Nanobody mutations against a bacterial DNA repair methyltransferase

The target is a bacterial methylated-DNA--protein-cysteine methyltransferase, which repairs DNA by moving an alkyl group from a damaged base onto its own cysteine.

Target sequence: MYYNYLPSPLGLIEIAANEQGLTAVSFCTAATQPCSEQPLLLAAKTQLAAYFGKELTEFDLPLAASGTAFQQQVWRALTGVPYGRTASYRDIAIAIANPKGVRAVGLANSKNPLAIIVPCHRVIGANGTLTGYAGGLDKKAWLLQHEEVTGLKW

The binder is a 122-residue nanobody that starts as: EVQLLESGGGLVQPGGSLRLSCAASGFAIRYYRMSWVRQAPGKGPEWVSGISTNRGDTYYADSVKGRFTISRDNSKNTLYLQMNSLRAEDTAVYYCAKTLRSRYGGFKILYRGQGTLVTVSS

Structure prediction before any mutation:
């Protein structure tokens, strides 16, 4: 497991990778692991920095997060929600051909190990309300405002 | 040090073919969206083609779809552009580039090579 860190407007970001891909992107308060110059981590730092600089709207990085088959299905569907757009939990449930699984989708969304890159912040309540985010609702609101999403209930 | 070295350009008649190569060093092309960008005399740069990292998907400008094929060999750290059915309007300097997907539907060049000249002329 390799680690590196990126300062951001949302605080320090820890990035983790294995030989296959990125395994985690997390908000943290301090670096606790040695930094690696592993090429994938450098590519991830480049793309995240460009995202925060409003120079990137689509990430293109190999991902290798661990999860159940259902979690993986949900996280893949999340990558289909475009920059500056949102989806409801029901939209994601329909997208994975499990329209009755809205609550389970919400749980899987909250377990997303790859913040920002897998865009769980773009999934909102049906009436435009913000619900649940691993880094807190203030970070979710910030990310949506950063992406110029409109029509949300703060 | 990062380098991108393009080759394979030259003079060719309309309807002909060329294969461009781009040898990369100082970074692994598998981790980046790689593109071909061209610049004709007196014009701004035009994105031609791109290849993604994770899925390996290929993308083409409408002006070259069906005629050009982008590919890469990660073991040789080399990007390719096969250009078939060449036309006079394809005359340009062709650049290999390490790129990002831009918020305005375009691209951002992180780094590009020196280019290779392609001339399509009778």
């Amino acid at each position: 497991m390799y680690y590196n860190y990126l300062p951001s407007p949302l605080g320090l970001i820890e990035i983790a990778a294995n030989e296959q891909g990125l395994t985690a992107v997390s908000f943290c308060t301090a670096a606790t692991q040695p930094c690696s110059e592993q090429p994938l981590l450098l590519a991830a730092k480049t793309q995240l920095a460009a995202y925060f600089g409003k120079e990137l709207t689509e990430f293109d990085l190999p991902l290798a997060a661990s999860g159940t088959a259902f979690q993986q299905q949900v996280w893949r569907a999340l990558t289909g929600v475009p920059y500056g757009r949102t989806a409801s939990y029901r939209d994601i449930a329909i997208a994975i051909a499990n329209p009755k699984g809205v609550r389970a989708v919400g749980l899987a969304n909250s377990k997303n190990p790859l913040a920002i890159i897998v865009p769980c912040h773009r999934v909102i309540g049906a009436n435009g309300t913000l619900t649940g985010y691993a880094g807190g609702l203030d970070k979710k609101a910030w990310l949506l405002q950063h992406e110029e999403v409109t029509g949300l209930k703060w | 040090e990062v380098q991108l070295l393009e080759s394979g350009g030259g003079l060719v008649q309309p309807g002909g073919s060329l294969r461009l190569s781009c040898a990369a060093s100082g970074f692994a092309i598998r981790y980046y969206r790689m593109s071909w960008v061209r610049q004709a005399p007196g014009k701004g740069p035009e994105w031609v083609s791109g290849i993604s990292t994770n899925r390996g998907d290929t993308y083409y400008a409408d002006s070259v779809k069906g005629r050009f094929t982008i590919s890469r060999d990660n073991s040789k750290n080399t990007l390719y552009l096969q250009m078939n059915s060449l036309r006079a309007e394809d005359t340009a300097v062709y650049y290999c580039a390490k790129t990002l997907r831009s918020r305005y539907g375009g691209f951002k060049i992180l780094y590009r090579g020196q280019g290779t000249l392609v001339t399509v002329s009778s």

The site on the target is a helical stretch from Pro39 to Ala50 and the following loop, Lys54 to Pro62, which carries the acidic Glu55, Glu58 and Asp60. In the starting model, all three binding loops of the nanobody (CDR1, CDR2 and CDR3) reach this surface. Numbering is sequential along each chain and follows no antibody scheme.

Structures and outcomes are computed rather than measured, with each effect judged by comparing how predicted interfaces score. Every step mutates the parent, meaning the best binder so far.

Step 1. With S52N, R55G and L100I, computed binding goes down sharply. In the parent, binder Leu100 rests against target Gln47 and Leu56, Ser52 grazes target Asp60, and Arg55 has no stable partner. Isoleucine branches closer to the backbone and may fit the leucine's place poorly, but the variant has no reliable pose and the three effects cannot be separated.

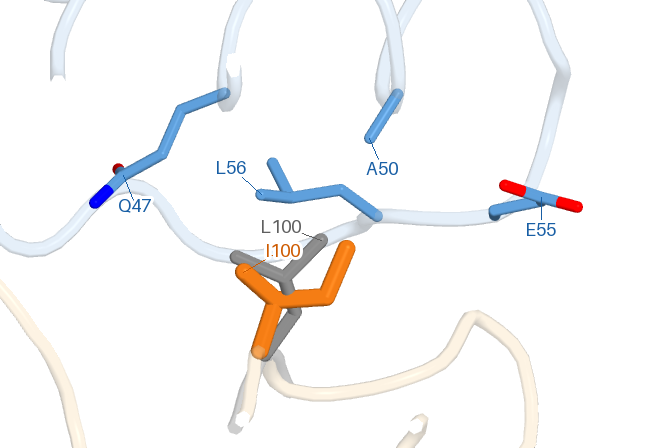
L100I beside target Gln47 and Leu56, with the old side chain gray, the new one orange and target residues blue. Throughout, dashed lines are the polar contacts of just the one model drawn; the discussion ignores those that don't recur across predictions.

Step 2. S52N, S102G and Y104G leave computed binding about level, so the parent stays. Binder Asn52 lies against target Asp60, Gly102 keeps the backbone hydrogen bond to target Thr57, and position 104 still makes no lasting contact. Binder Arg103 gains a hydrogen bond to target Tyr83 while binder Asn54 leaves target Pro62, changes that may offset each other.

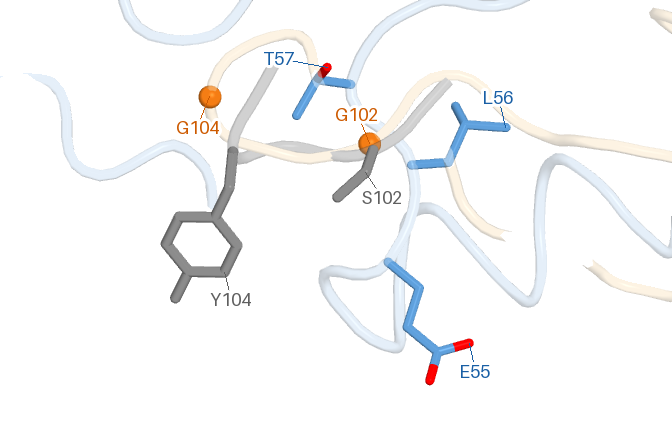
S102G and Y104G near target Glu55, Leu56 and Thr57.

Step 3. The combination N54Q, R101V and L110R is predicted to destabilize the complex. The parent's Arg101 pairs its backbone with target Thr57 and forms a salt bridge with target Glu58, while its Asn54 touches target Pro62 and its Leu110 brushes target Thr46. Valine cannot supply that salt bridge, one possible cause, though the variant's placement is uncertain.

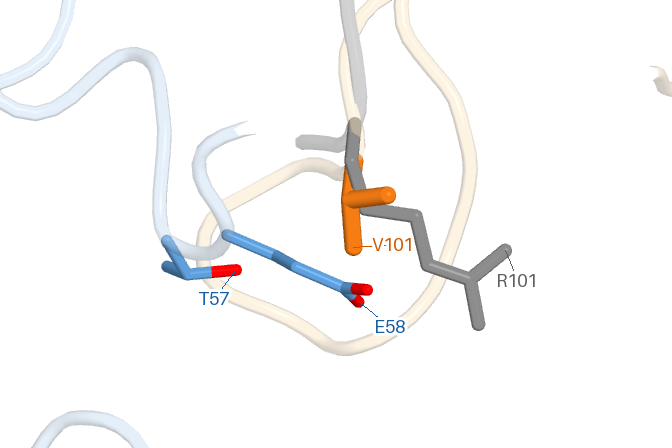
R101V with target Thr57 and Glu58.

Step 4. A variant carrying S52N and I109V is inferior by the score. It cannot be placed with confidence, and the old contacts offer little explanation: binder Ser52 only skims target Asp60, and binder Ile109 has no consistent contact.

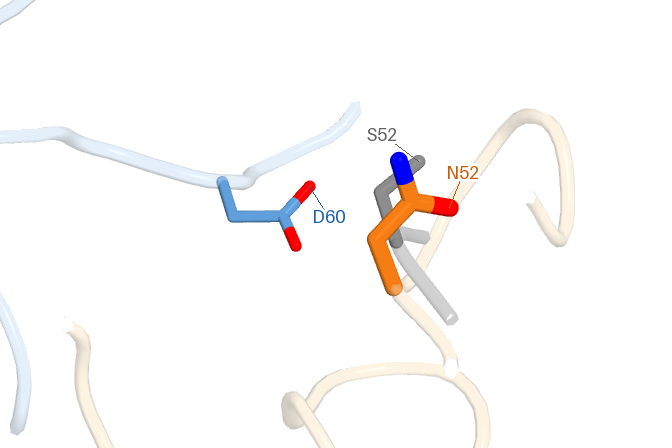
S52N next to target Asp60.

Step 5. R33N, T53R and N54M are predicted to destabilize the complex severely. In the parent, binder Arg33 forms salt bridges with target Glu58 and Asp60, and binder Thr53 hydrogen-bonds closely with the same aspartate, while Asn54 meets target Pro62. No dependable pose emerges. Asparagine removes the charge at 33, and arginine is probably too long to reproduce the threonine's bonds, even beside an acid.

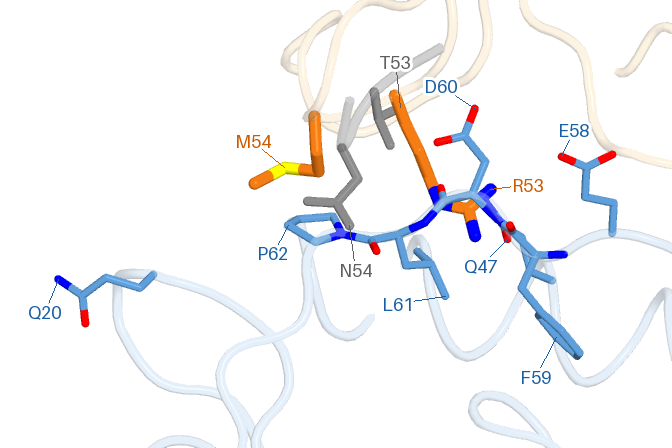
T53R and N54M, with the variant laid onto the parent's pose, near target Glu58, Asp60 and Pro62.

Step 6. After T53S, N54L and R101S, computed binding goes down. The new contacts are unresolved. Serine retains a hydroxyl at binder position 53 but lacks the methyl that may help seat it on target Asp60. Leucine removes a polar group beside target Pro62, and binder Ser101 offers no charge to target Glu58. Any of these could contribute.

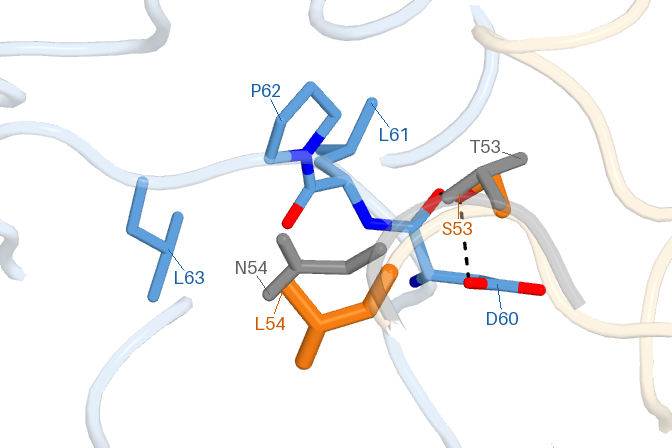
T53S and N54L alongside target Asp60, Leu61 and Pro62.

Step 7. A28P, Y32W and F107W are predicted to stabilize the complex greatly, and this variant becomes the parent. Binder Pro28 settles on target Pro39, where alanine made no steady contact. Binder Trp32 keeps the tyrosine's contact with target Ala43 and extends to Thr46. Neither aromatic residue at binder position 107 engages the target consistently. Broader nonpolar coverage of the helix is a plausible reason, but no single mutation can take the credit.

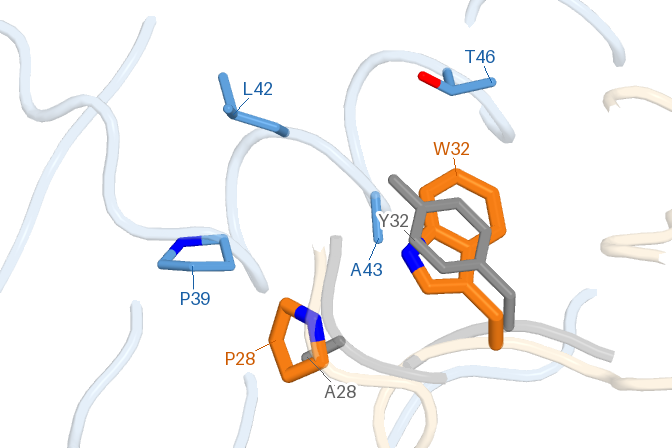
Y32W and A28P with target Pro39, Ala43 and Thr46.

Step 8. Y31L, T53Y and N54H send computed binding far down. The parent's Tyr31 covers target Pro39, Leu40 and Pro62, its Thr53 bonds to target Asp60, and its Asn54 now bonds to the backbone of target Leu61. The variant finds no convincing pose. Leucine may cover less than the ring did, and two aromatic side chains may crowd CDR2 against the target loop.

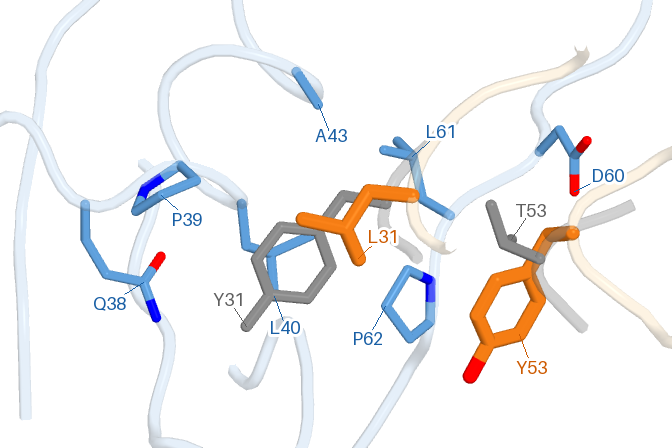
Y31L and T53Y among target Pro39, Leu40, Asp60 and Pro62.

Step 9. Pairing W32Y with T99V gives a design that is far inferior by the score. Binder Trp32 had lain on target Ala43 and Thr46, whereas binder Thr99 had no regular partner, and the new arrangement is uncertain. Since tyrosine at 32 allowed a defined pose in the starting design, an indirect effect of Val99 on CDR3 is possible.

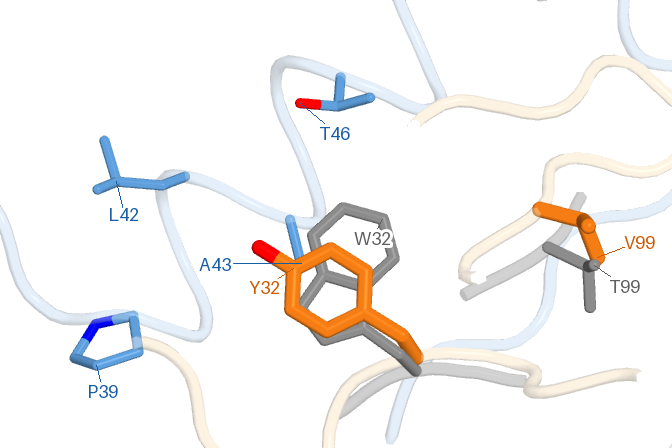
W32Y and T99V, shown with target Leu42, Ala43 and Thr46.

Step 10. S52N together with D57T lowers computed binding. Binder Asn52 makes fuller contact with target Asp60 than serine did, and binder position 57 has no steady contact in either form. These contacts do not explain the loss.

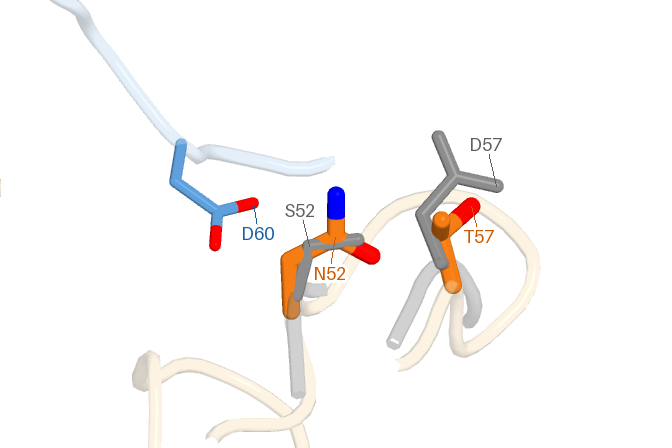
S52N and D57T with target Asp60.

Step 11. S102Q and R103Q roughly tie with the parent by the score and are not kept. Binder Gln102 rests on target Glu55 and bonds to its backbone. Binder Gln103 takes over the backbone hydrogen bond to target Thr57, and also touches target Tyr83 and bonds to its backbone. Removing the arginine ends both a salt bridge with target Glu148 and a like-charge approach to target Lys54, so gains and losses may cancel.

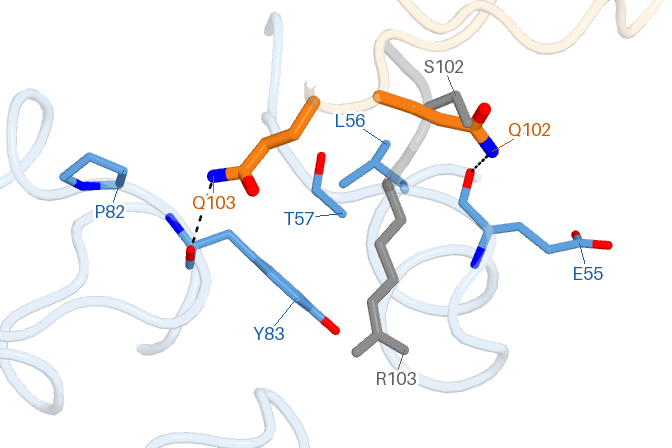
R103Q and S102Q, with the old binder laid onto the new pose, near target Glu55, Thr57 and Tyr83.

Step 12. With S102G and Y104G, computed binding goes up, and both are carried forward. Binder Gly102 preserves the backbone bond to target Thr57, which needs no side chain, and position 104 remains without a stable partner. These contacts do not account for the gain, though glycines might let CDR3 bend more comfortably. The pair was neutral in step 2, on another parent and alongside S52N, so context appears to matter.

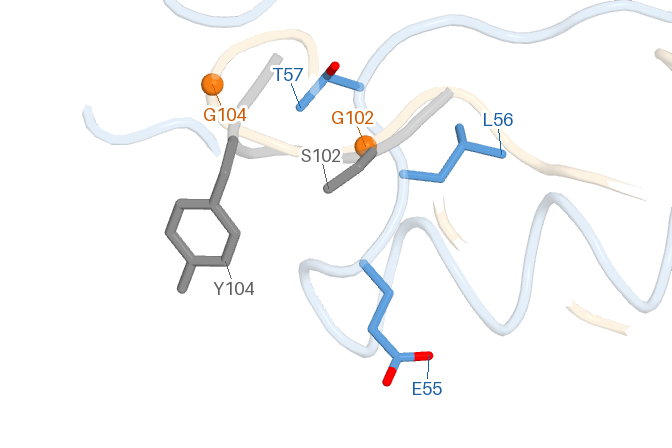
S102G and Y104G beside the target loop at Glu55, Leu56 and Thr57.

Step 13. P28D, L100D and G102S bring a large predicted destabilization. No pose is trustworthy. Aspartates replace binder Pro28, which sat on target Pro39, and binder Leu100, which sat on target Gln47 and Leu56. Burying carboxylates is costly, especially near an acidic loop, and seems a likelier cause than restoring a serine that earlier parents carried.

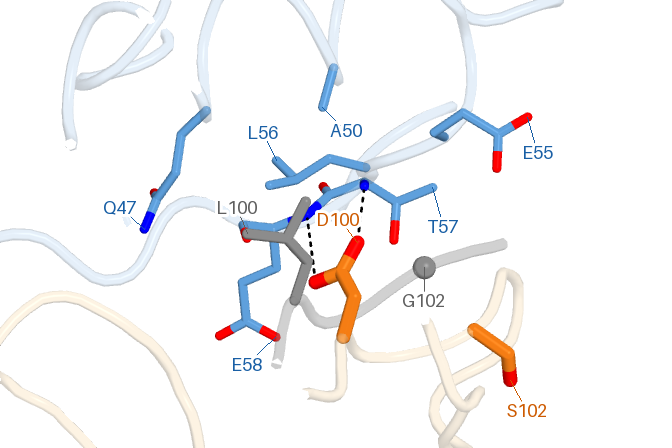
L100D and G102S with target Gln47, Leu56 and Thr57.

Step 14. The set P28L, R103Y and K108Q is markedly inferior by the score. In the parent, binder Pro28 meets target Pro39, Arg103 lies along target Lys54 and Thr57, and Lys108 forms a salt bridge with target Glu55. The variant's position is ill defined, but losing two positive charges plausibly weakens its modelled attraction to the acidic site.

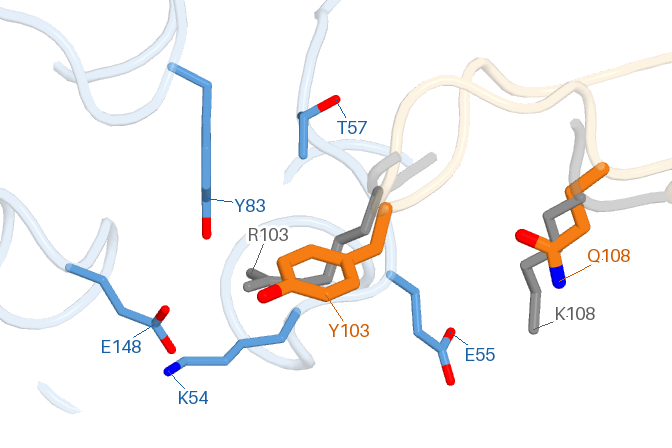
R103Y and K108Q near target Lys54, Glu55 and Thr57.

Step 15. Under Y31H, R101V and K108T, computed binding drops steeply. Binder His31 holds target Pro39 and Leu40 but loses Pro62. Binder Val101 keeps the backbone bond to target Thr57 and still touches Glu58, without the salt bridge. Binder Thr108 hardly reaches target Glu55, so that ion pair goes too. Lost charge pairing and the smaller ring probably share the cost.

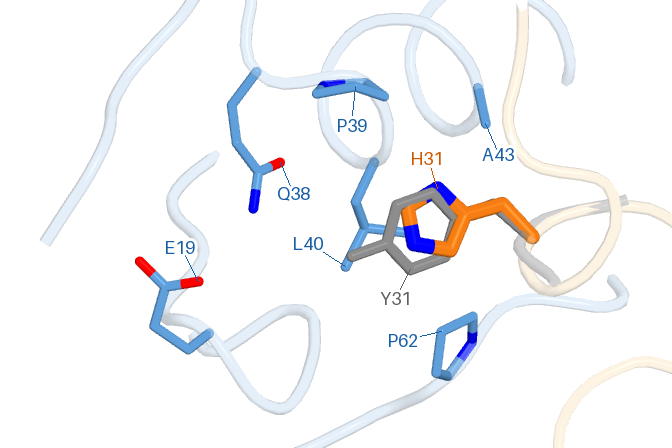
Y31H among target Pro39, Leu40, Ala43 and Pro62.

Step 16. W32Y, S52N and R55G yield a design that is superior by the score and replaces the parent. Binder Tyr32 retains target Ala43 but gives up Thr46, Asn52 only grazes target Asp60, and position 55 still has no lasting contact. Nearby, binder Tyr31 gains contact with target Ala43, and binder Arg33 adds a hydrogen bond to the backbone of target Glu58. This adjustment may underlie the gain. Tryptophan at 32 is evidently dispensable here, which casts more suspicion on T99V in step 9.

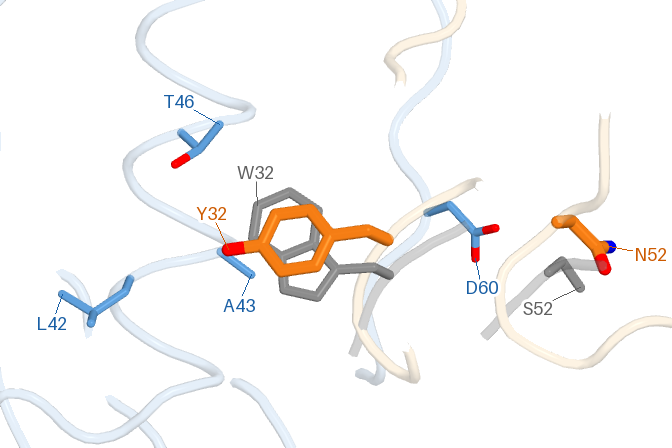
W32Y and S52N with target Ala43, Thr46 and Asp60.

Step 17. Y32V, N52D and L100M are expected to destabilize the complex strongly. With no reliable pose, only the parent's contacts give clues. The binder loses its ring over target Ala43, acquires a negative charge beside target Asp60, and trades the leucine on target Leu56 for a more flexible chain. Each could be harmful.

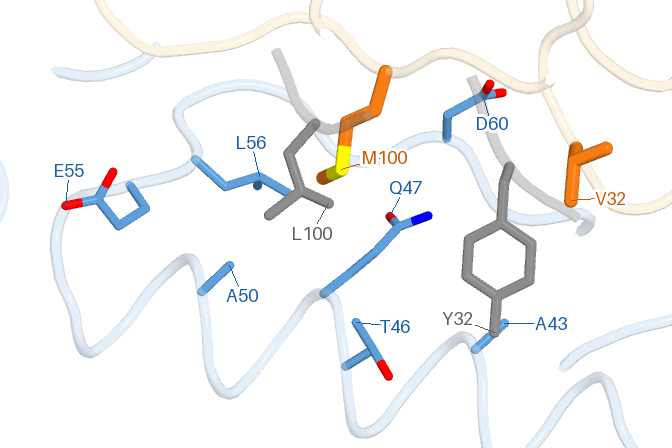
L100M and Y32V near target Ala43, Gln47 and Leu56.

Step 18. R101A and R103M take computed binding down by a wide margin. Binder Ala101 keeps the backbone bond to target Thr57 and the contact with Glu58, while binder Met103 adds target Glu55 and Tyr83 to the arginine's partners. Binder Tyr31 and Leu100 both pick up target Gln47. However, binder Thr53 loses hydrogen bonds to target Asp60, and binder Arg33 loses its bond to the target Glu58 backbone. The added contacts apparently cannot repay those bonds and the lost positive charge, although neither replaced arginine formed a salt bridge in this parent.

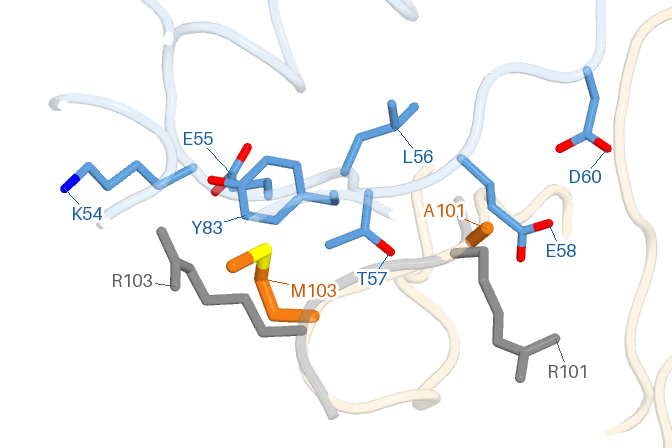
R103M and R101A with target Lys54, Thr57, Glu58 and Tyr83.

The best design comes from step 16 and is far superior to the start by the score, with a confidently predicted interface. It carries A28P, S52N, R55G, S102G, Y104G and F107W, with position 32 back to tyrosine.

Final sequence: EVQLLESGGGLVQPGGSLRLSCAASGFPIRYYRMSWVRQAPGKGPEWVSGINTNGGDTYYADSVKGRFTISRDNSKNTLYLQMNSLRAEDTAVYYCAKTLRGRGGGWKILYRGQGTLVTVSS

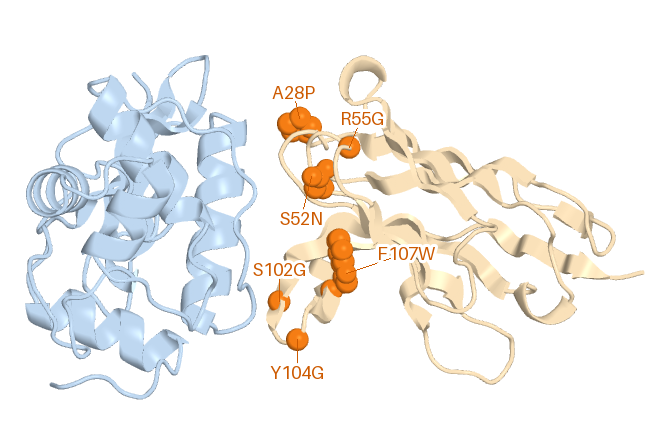
The whole final complex, with the target pale blue, the binder pale orange and side chains that differ from the start as orange spheres.

On the helical side of the site, the predictions favor rings and nonpolar packing: binder Pro28 on target Pro39, binder Tyr31 spanning target Pro39, Leu40, Ala43 and Pro62, and an aromatic residue at 32 over target Ala43. Binder Leu100 adds a hydrophobic contact with target Leu56.

Along the acidic loop, they favor positive charge and close hydrogen bonds. Binder Arg33 pairs with target Glu58 and Asp60, binder Lys108 pairs with target Glu55, and a small, polar threonine at 53 holds target Asp60. Arginines at binder positions 101 and 103 lie along the loop, while the backbone at 101 and 102 bonds to target Thr57. Glycines at 102 and 104 suit this arrangement as a pair.

The predictions disfavor acids at binder positions 28, 52 and 100, bulky residues at 53, smaller side chains at 31, and stripping several positive charges from CDR3. Because every step combines mutations, these preferences are inferences from groups of changes.